Sequence edits in a nanobody designed against an ArsR family regulator

The starting design was a 120-residue nanobody (VHH) modelled against an ArsR family transcriptional regulator from Desulfurococcaceae. All structures and effects on binding described here came from prediction, with none measured at the bench. Residues are numbered sequentially along each chain, not by an antibody scheme.

Target: MVEDLLKSTEGLENVMADVLRVLYVCMGSLWLSELISEYRVFVEALGGVPASEDDVRRAIDKLSEMGLVSVREGIRATMSQEGEKTYLVSLKLSSQQLSLLRNDLKISKYRDLWRYYLKTT

Starting design: QVQLQESGGGLVQAGGSLRLSCAASGSIDRILATGWYRQAPGKEREFVAGINSRGMTEYADSVKGRFTISRDNDTVYLQMNSLKPEDTAVYYCAAIVLTSGGGRTVNVYWGQGTQVTVSS

Modelled complex:
Amino acid sequence: MVEDLLKSTEGLENVMADVLRVLYVCMGSLWLSELISEYRVFVEALGGVPASEDDVRRAIDKLSEMGLVSVREGIRATMSQEGEKTYLVSLKLSSQQLSLLRNDLKISKYRDLWRYYLKTT
Amino acid sequence: QVQLQESGGGLVQAGGSLRLSCAASGSIDRILATGWYRQAPGKEREFVAGINSRGMTEYADSVKGRFTISRDNDTVYLQMNSLKPEDTAVYYCAAIVLTSGGGRTVNVYWGQGTQVTVSS
Repeated sequence: MVEDLLKSTEGLENVMADVLRVLYVCMGSLWLSELISEYRVFVEALGGVPASEDDVRRAIDKLSEMGLVSVREGIRATMSQEGEKTYLVSLKLSSQQLSLLRNDLKISKYRDLWRYYLKTT
Repeated sequence: QVQLQESGGGLVQAGGSLRLSCAASGSIDRILATGWYRQAPGKEREFVAGINSRGMTEYADSVKGRFTISRDNDTVYLQMNSLKPEDTAVYYCAAIVLTSGGGRTVNVYWGQGTQVTVSS
């Protein structure tokens, strides 16, 4: 299931895999707008073309149906006093499934930027 | 926030060895990499060695074969062998930490430094 998603290279399964990767890199939970933003950065950093926001939302819905993420409505604090009504998306993976992400090739490529940051510090 | 504390510096004869430690605390699960840097009097700070979250390492040419960086949980070590007077410097560790929300920017957190003095 998760292993097969992480092997995908195209279509909705690849968007689903990249959403899992982004949540993992970003500490397991993100508000929906932040998840969409971080997803685009992750894909662009790796040289890809990010899927549309609609496709990302479909991927999140499918992941929720599969029990791999939870989606919870909430009010995010903003600079406005009202806040912003939105959704918190969180990983719901077993420790075995998390270890697959820990070893994921795209995540390690994304993290290879660490040499650059070390040398420019 | 990440806090770093270096230890293990001191005075040593040329050819000797020291082991530096960099203990990290705070929000350490977002550390992308930890590096050792050094600054001798009147010189700019220079990169010495680094290690990432997966245990991959990088070394400055001047220390390859003599220094070894390693990691155990929240502590990063620098084993310094065959020390030379030109290794004399204040050694700092730094943590490169991924920021959340909106891109590929990082924060860098520095320790206070530990003095290494190599006498001839």

The nanobody sat on the target's C-terminal helix. Binder residues L32 and A33 (CDR1) and N52, M56 and E58 (CDR2) gathered around target W114, and E58 also formed salt bridges with target R115 and K119. In CDR3, I96, R104 and V106 met target Y117, and V108 touched target T121. Framework residues Y37, F47 and W110 covered target L118 and T121. Each mutant was compared with the parent sequence, meaning the best design up to that point.

Mutant 1. The G35K/N52Y/R54M variant was predicted to bind the target less well. In the parent sequence, framework-adjacent G35 of CDR1 grazed target L118, while in CDR2, N52 lay against target W114 and R54 brushed target R111. The mutant could not be placed with confidence, so its contacts were unknown. Larger side chains at 35 and 52 may have crowded the helix, but no single edit could be blamed.

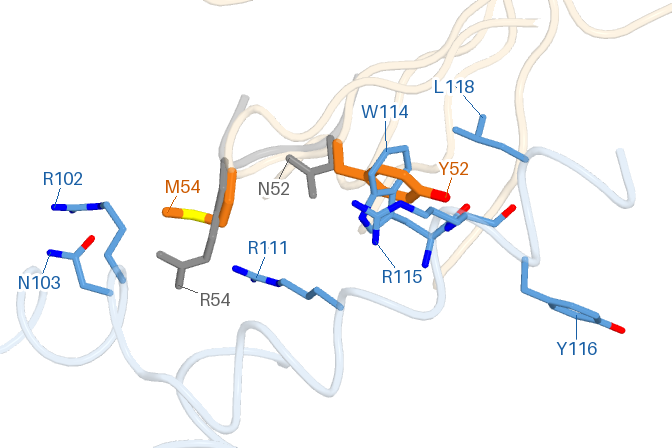
Binder edits R54M and N52Y on the parent's pose near target R111, W114, R115 and L118, with old side chains gray, new ones orange and target residues blue. These views use one predicted model apiece and draw its polar contacts as dashes; the description keeps to bonds found in a majority of the models.

Mutant 2. With G35S alone, predicted affinity decreased. No reliable pose emerged to show what replaced the glycine's faint contact with target L118. Since serine is itself small, the result suggested that this position had little room for a side chain, or depended on glycine's backbone freedom.

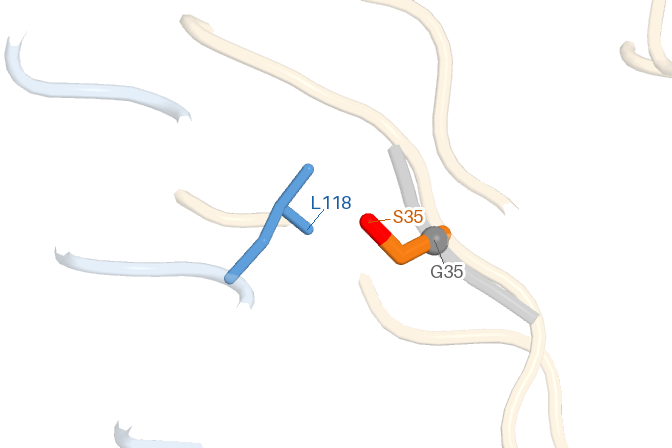
G35S on the parent's pose, beside target L118.

Mutant 3. E58Y, in CDR2, neither raised nor lowered the computed affinity appreciably. The glutamate had rested on target W114 and paired with target R115 and K119. Tyrosine cannot form those salt bridges, and the mutant's pose was too uncertain to show whether anything compensated.

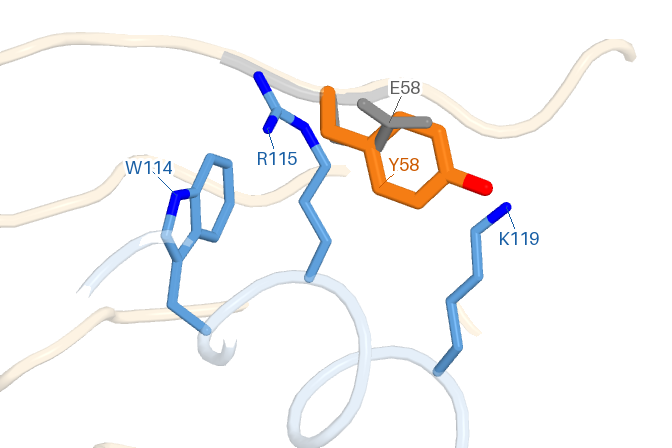
E58Y on the parent's pose, with target W114, R115 and K119.

Mutant 4. The E58T variant was expected to bind about as well as the parent sequence. Threonine gave up both salt bridges but packed against target W114 and R115, and binder Y37 gained packing on target L118. Taken with the tyrosine result, this suggested that the charge at 58 was dispensable, perhaps because exposed ion pairs gain little over contact with water.

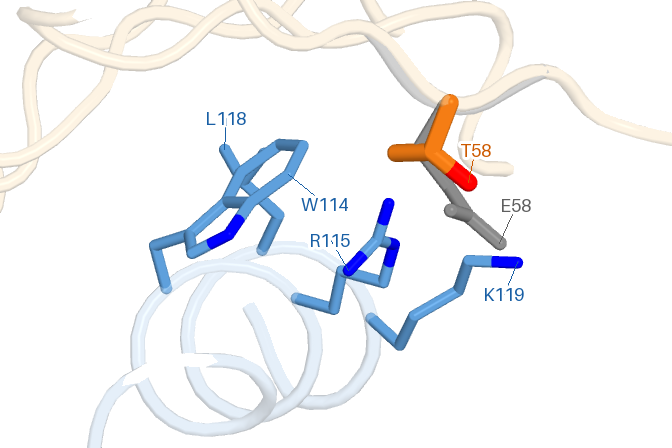
E58T in the mutant's pose, with target W114, R115, L118 and K119.

Mutant 5. With V108T, in CDR3, modelled affinity stayed about level. Replacing a methyl group with a hydroxyl reduced the packing on target T121 to a glancing touch, while binder Y37 again settled against target L118. Close nonpolar contact from 108 therefore seemed to matter little.

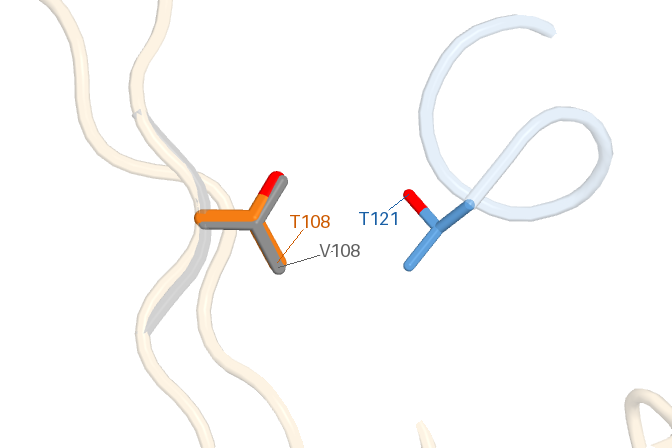
V108T in the mutant's pose, next to target T121.

Mutant 6. G35Q/S100R/V108N lowered the predicted affinity. Binder G35 and S100 (CDR3) had only skimmed target L118 and E38, respectively, and V108 had lain against target T121. Arginine might in principle pair with E38, but there was no trustworthy pose to examine. The loss fitted the earlier substitutions of G35, although the other edits could have contributed. The starting design remained the parent sequence.

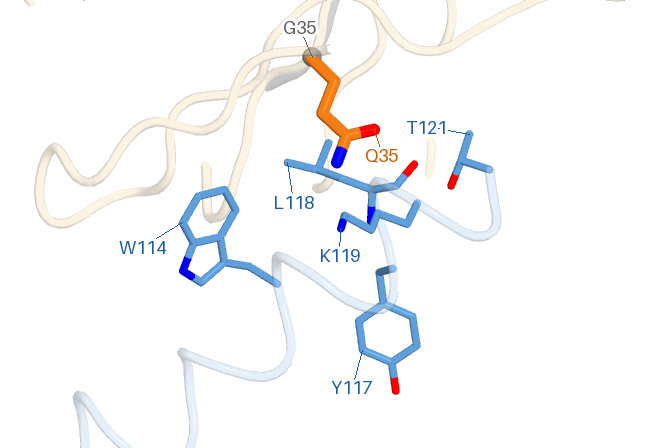
G35Q on the parent's pose, among target W114, Y117, L118, K119 and T121.

Mutant 7. The G102E variant was predicted to bind better. Neither glycine nor glutamate at this CDR3 position held a steady contact with the target. The pose shifted, however, bringing binder L98 against target V41 and binder Y37 against target L118. The benefit was presumably indirect, perhaps through restricting a flexible, glycine-rich loop. G102E was carried forward.

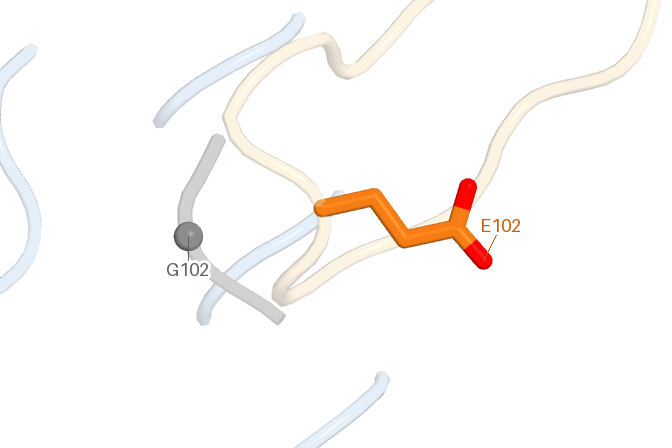
G102E in the mutant's pose, with no target residue near enough to be drawn.

Mutant 8. With S53G, in CDR2, computed affinity increased. The serine had made no lasting contact, whereas the glycine backbone hydrogen-bonded to target E38. The pose moved again: binder R30 formed a salt bridge with target E44, and binder L32 added packing on target V41 and Y110. In exchange, binder Y37 lost its packing on target L118, and binder T105 left target E44 and A45. Removing the side chain may have let CDR2 approach the helix bearing E38. The parent sequence now held G102E and S53G.

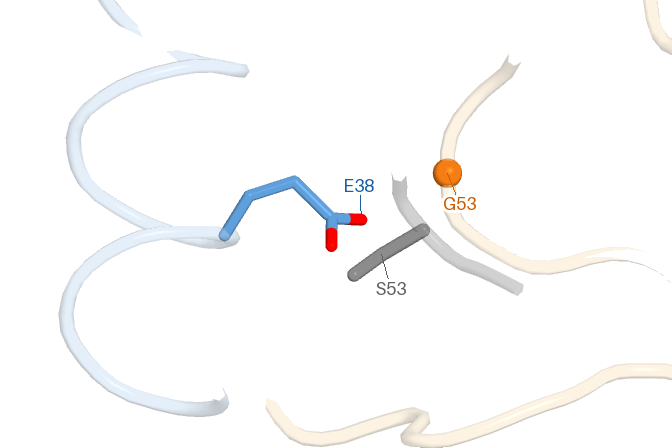
S53G in the mutant's pose, with target E38.

Mutant 9. R30F/G50T/L98M lowered the predicted affinity sharply. Binder R30 (CDR1) had paired with target E44 while lying near the like charge of target R40. G50 (CDR2) had grazed target W114 and L118, and L98 (CDR3) had covered target V41, E44 and A45. No dependable pose was obtained. An aromatic ring at a charged patch and a branched residue in place of glycine were both plausible liabilities, but their effects could not be separated from that of L98M.

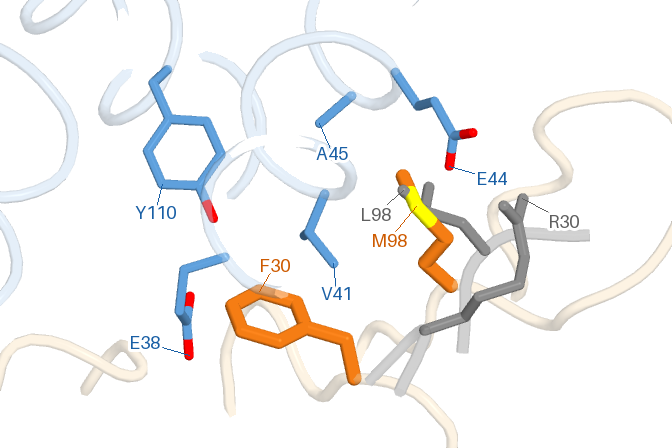
L98M and R30F, with target E38, V41, E44, A45 and Y110.

Mutant 10. The R104P variant was modelled as binding about equally well. This CDR3 arginine had packed on target A45 and hydrogen-bonded to its backbone. Proline lost both interactions but kept the bond from its own backbone to target Y117. The arginine side chain apparently contributed little, and the parent sequence was retained.

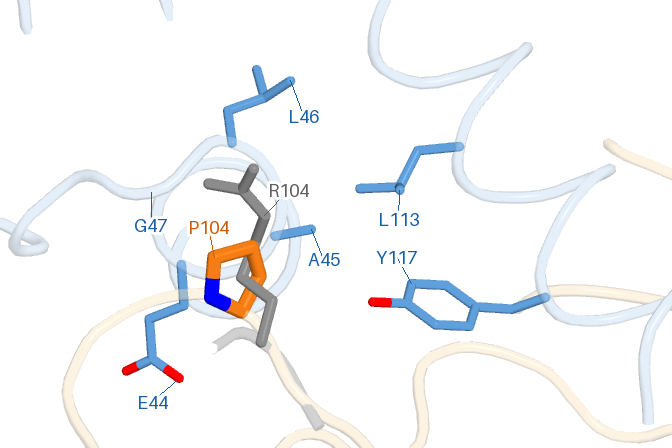
R104P, with target E44, A45, L113 and Y117.

Mutant 11. With D29L/L32W/L98I, expected affinity was essentially unchanged. In CDR1, L29 lost the aspartate's faint contacts with target S37 and V41. W32 left target V41 but kept Y110, W114 and Y117, reached A45 and L113, and added a hydrogen bond to Y110. In CDR3, I98 retained only target A45. Binder R54 gained packing on target C26 and E38 and a salt bridge to the latter, while the binder's R30 salt bridge, G53 hydrogen bond and M56 packing on target Y110 disappeared. Gains and losses may have cancelled, and the edits were not kept.

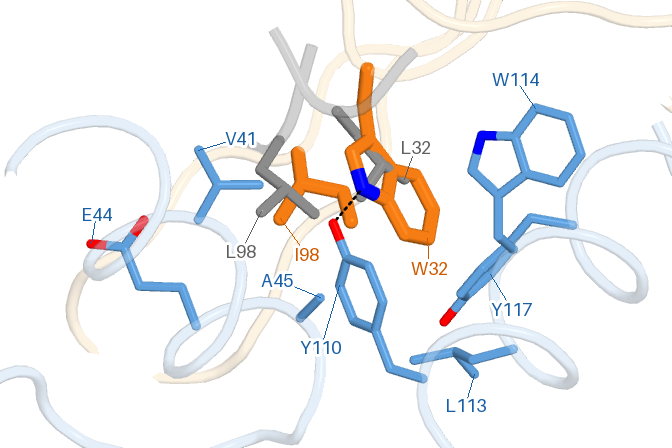
L32W and L98I, with target V41, A45, Y110, L113, W114 and Y117.

Mutant 12. T34S, in CDR1, reduced the computed affinity by a wide margin. Both residues only just reached target L118, so direct contact did not explain the drop. Binder R54 gained target C26, but binder L32 lost its packing on target V41 and its backbone hydrogen bond to target W114, and binder G53 lost its bond to target E38. The threonine's methyl group may have supported the loops from within the nanobody.

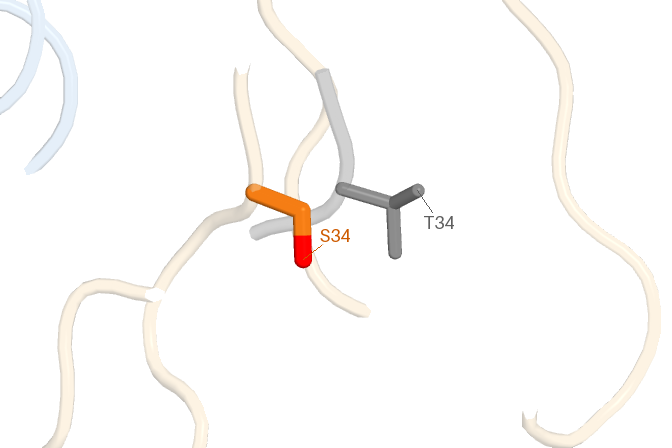
T34S, with no target residue close enough to appear.

Mutant 13. The V106I variant was predicted to bind more weakly. Like valine, the isoleucine in CDR3 rested on target Y117, but the pose shifted. Binder L32 came away from target V41 and Y110, the R30 salt bridge broke, and binder R54 approached the like charge of target R111. Binder Y37 gained packing on target L118, and binder G101 a backbone hydrogen bond to target E44. The extra carbon may have tilted the nanobody out of a better fit.

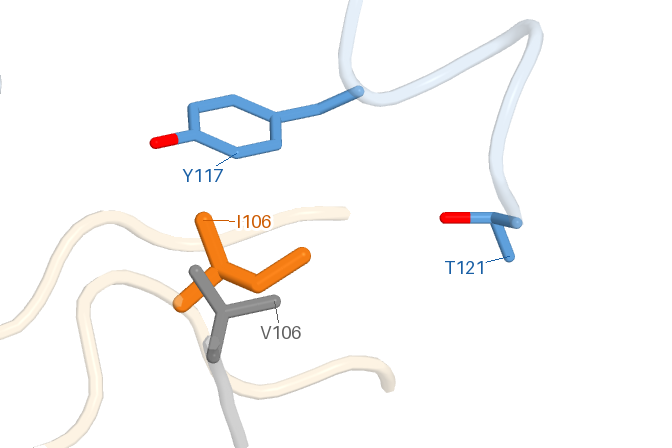
V106I, with target Y117 and T121.

Mutant 14. With R30Y, modelled affinity fell steeply. The tyrosine lay against target V41 in place of the arginine's salt bridge to target E44. As the pose moved, binder L32 lost target V41, target Y110 and its backbone hydrogen bond to target W114. In keeping with the mutant containing R30F, a bulky ring here seemed to disturb the seating of CDR1.

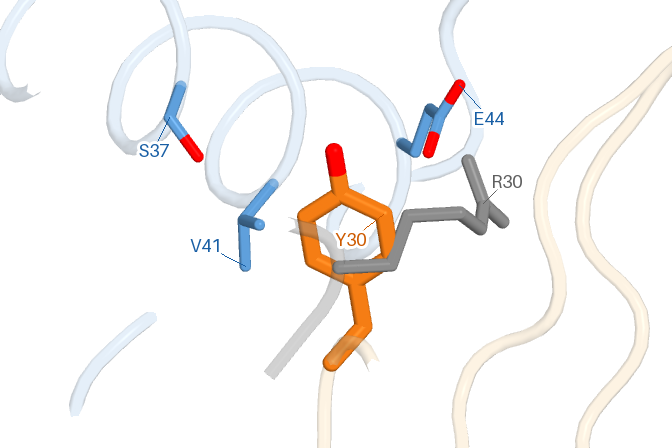
R30Y, with target S37, V41 and E44.

Mutant 15. R30N/I96L/G103T raised the predicted affinity. Binder N30 only brushed target S37, R40, V41 and E44, giving up the salt bridge but also the nearby like charge. In CDR3, L96 covered target Y117 and L118 as isoleucine had, and position 103 still made no steady contact. Binder R54 gained packing on target L30, while binder R104 lost its backbone bond to target Y117. No edit could be credited alone, but the salt bridge was evidently not essential, which pointed to bulk as the likelier problem with aromatics at 30. All three edits were kept.

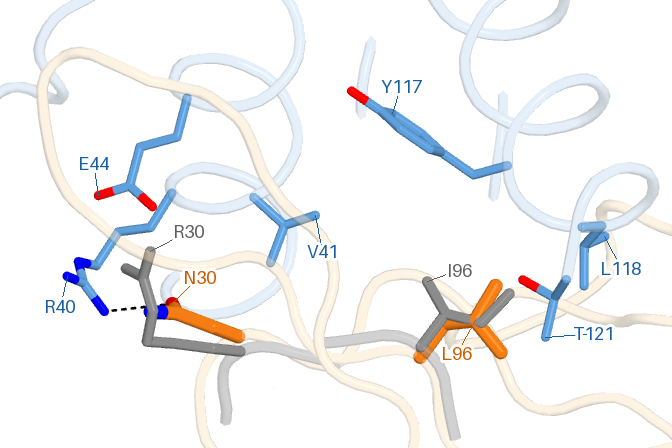
I96L and R30N, with target R40, V41, E44, Y117, L118 and T121.

Mutant 15 was the best design overall, differing from the start by R30N/S53G/I96L/G102E/G103T. It was predicted to bind far better than the starting design, with moderate confidence in the modelled interface.

Final design: QVQLQESGGGLVQAGGSLRLSCAASGSIDNILATGWYRQAPGKEREFVAGINGRGMTEYADSVKGRFTISRDNDTVYLQMNSLKPEDTAVYYCAALVLTSGETRTVNVYWGQGTQVTVSS

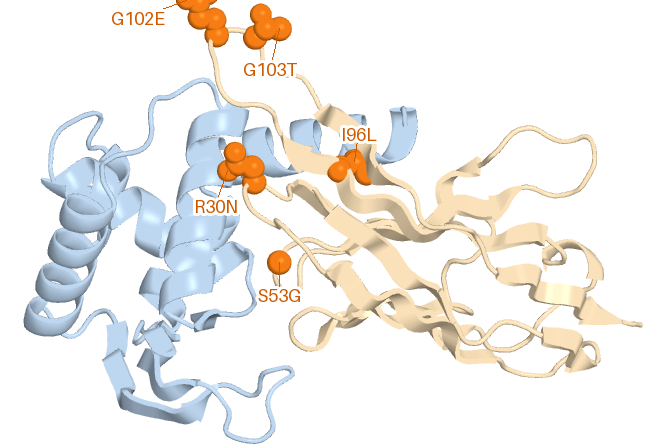
The final complex, with the target pale blue, the binder pale orange and the side chains that differ from the start as orange spheres.

For this target, the predictions favored nonpolar cover of the C-terminal helix at Y110, W114, Y117 and L118, together with contact on the helix bearing E38, V41, E44 and A45. On the binder, leucine at 32 spanned both helices, supported by A33 and M56 on target W114, an aliphatic residue at 96 on target Y117 and L118, and L98 on target E44 and A45. Binder Y37, F47 and W110 held the end of the target chain. Glycine suited position 53, where the backbone reached target E38, and glutamate helped at 102 without steady contact. Position 30 accepted arginine or, alongside other edits, asparagine, while 58, 104 and 108 tolerated the single substitutions tried. The predictions disfavored aromatic rings at 30, replacement of G35, trimming T34 to serine and enlarging V106 to isoleucine. Preserving the seating of binder L32 appeared to matter more than keeping any one salt bridge.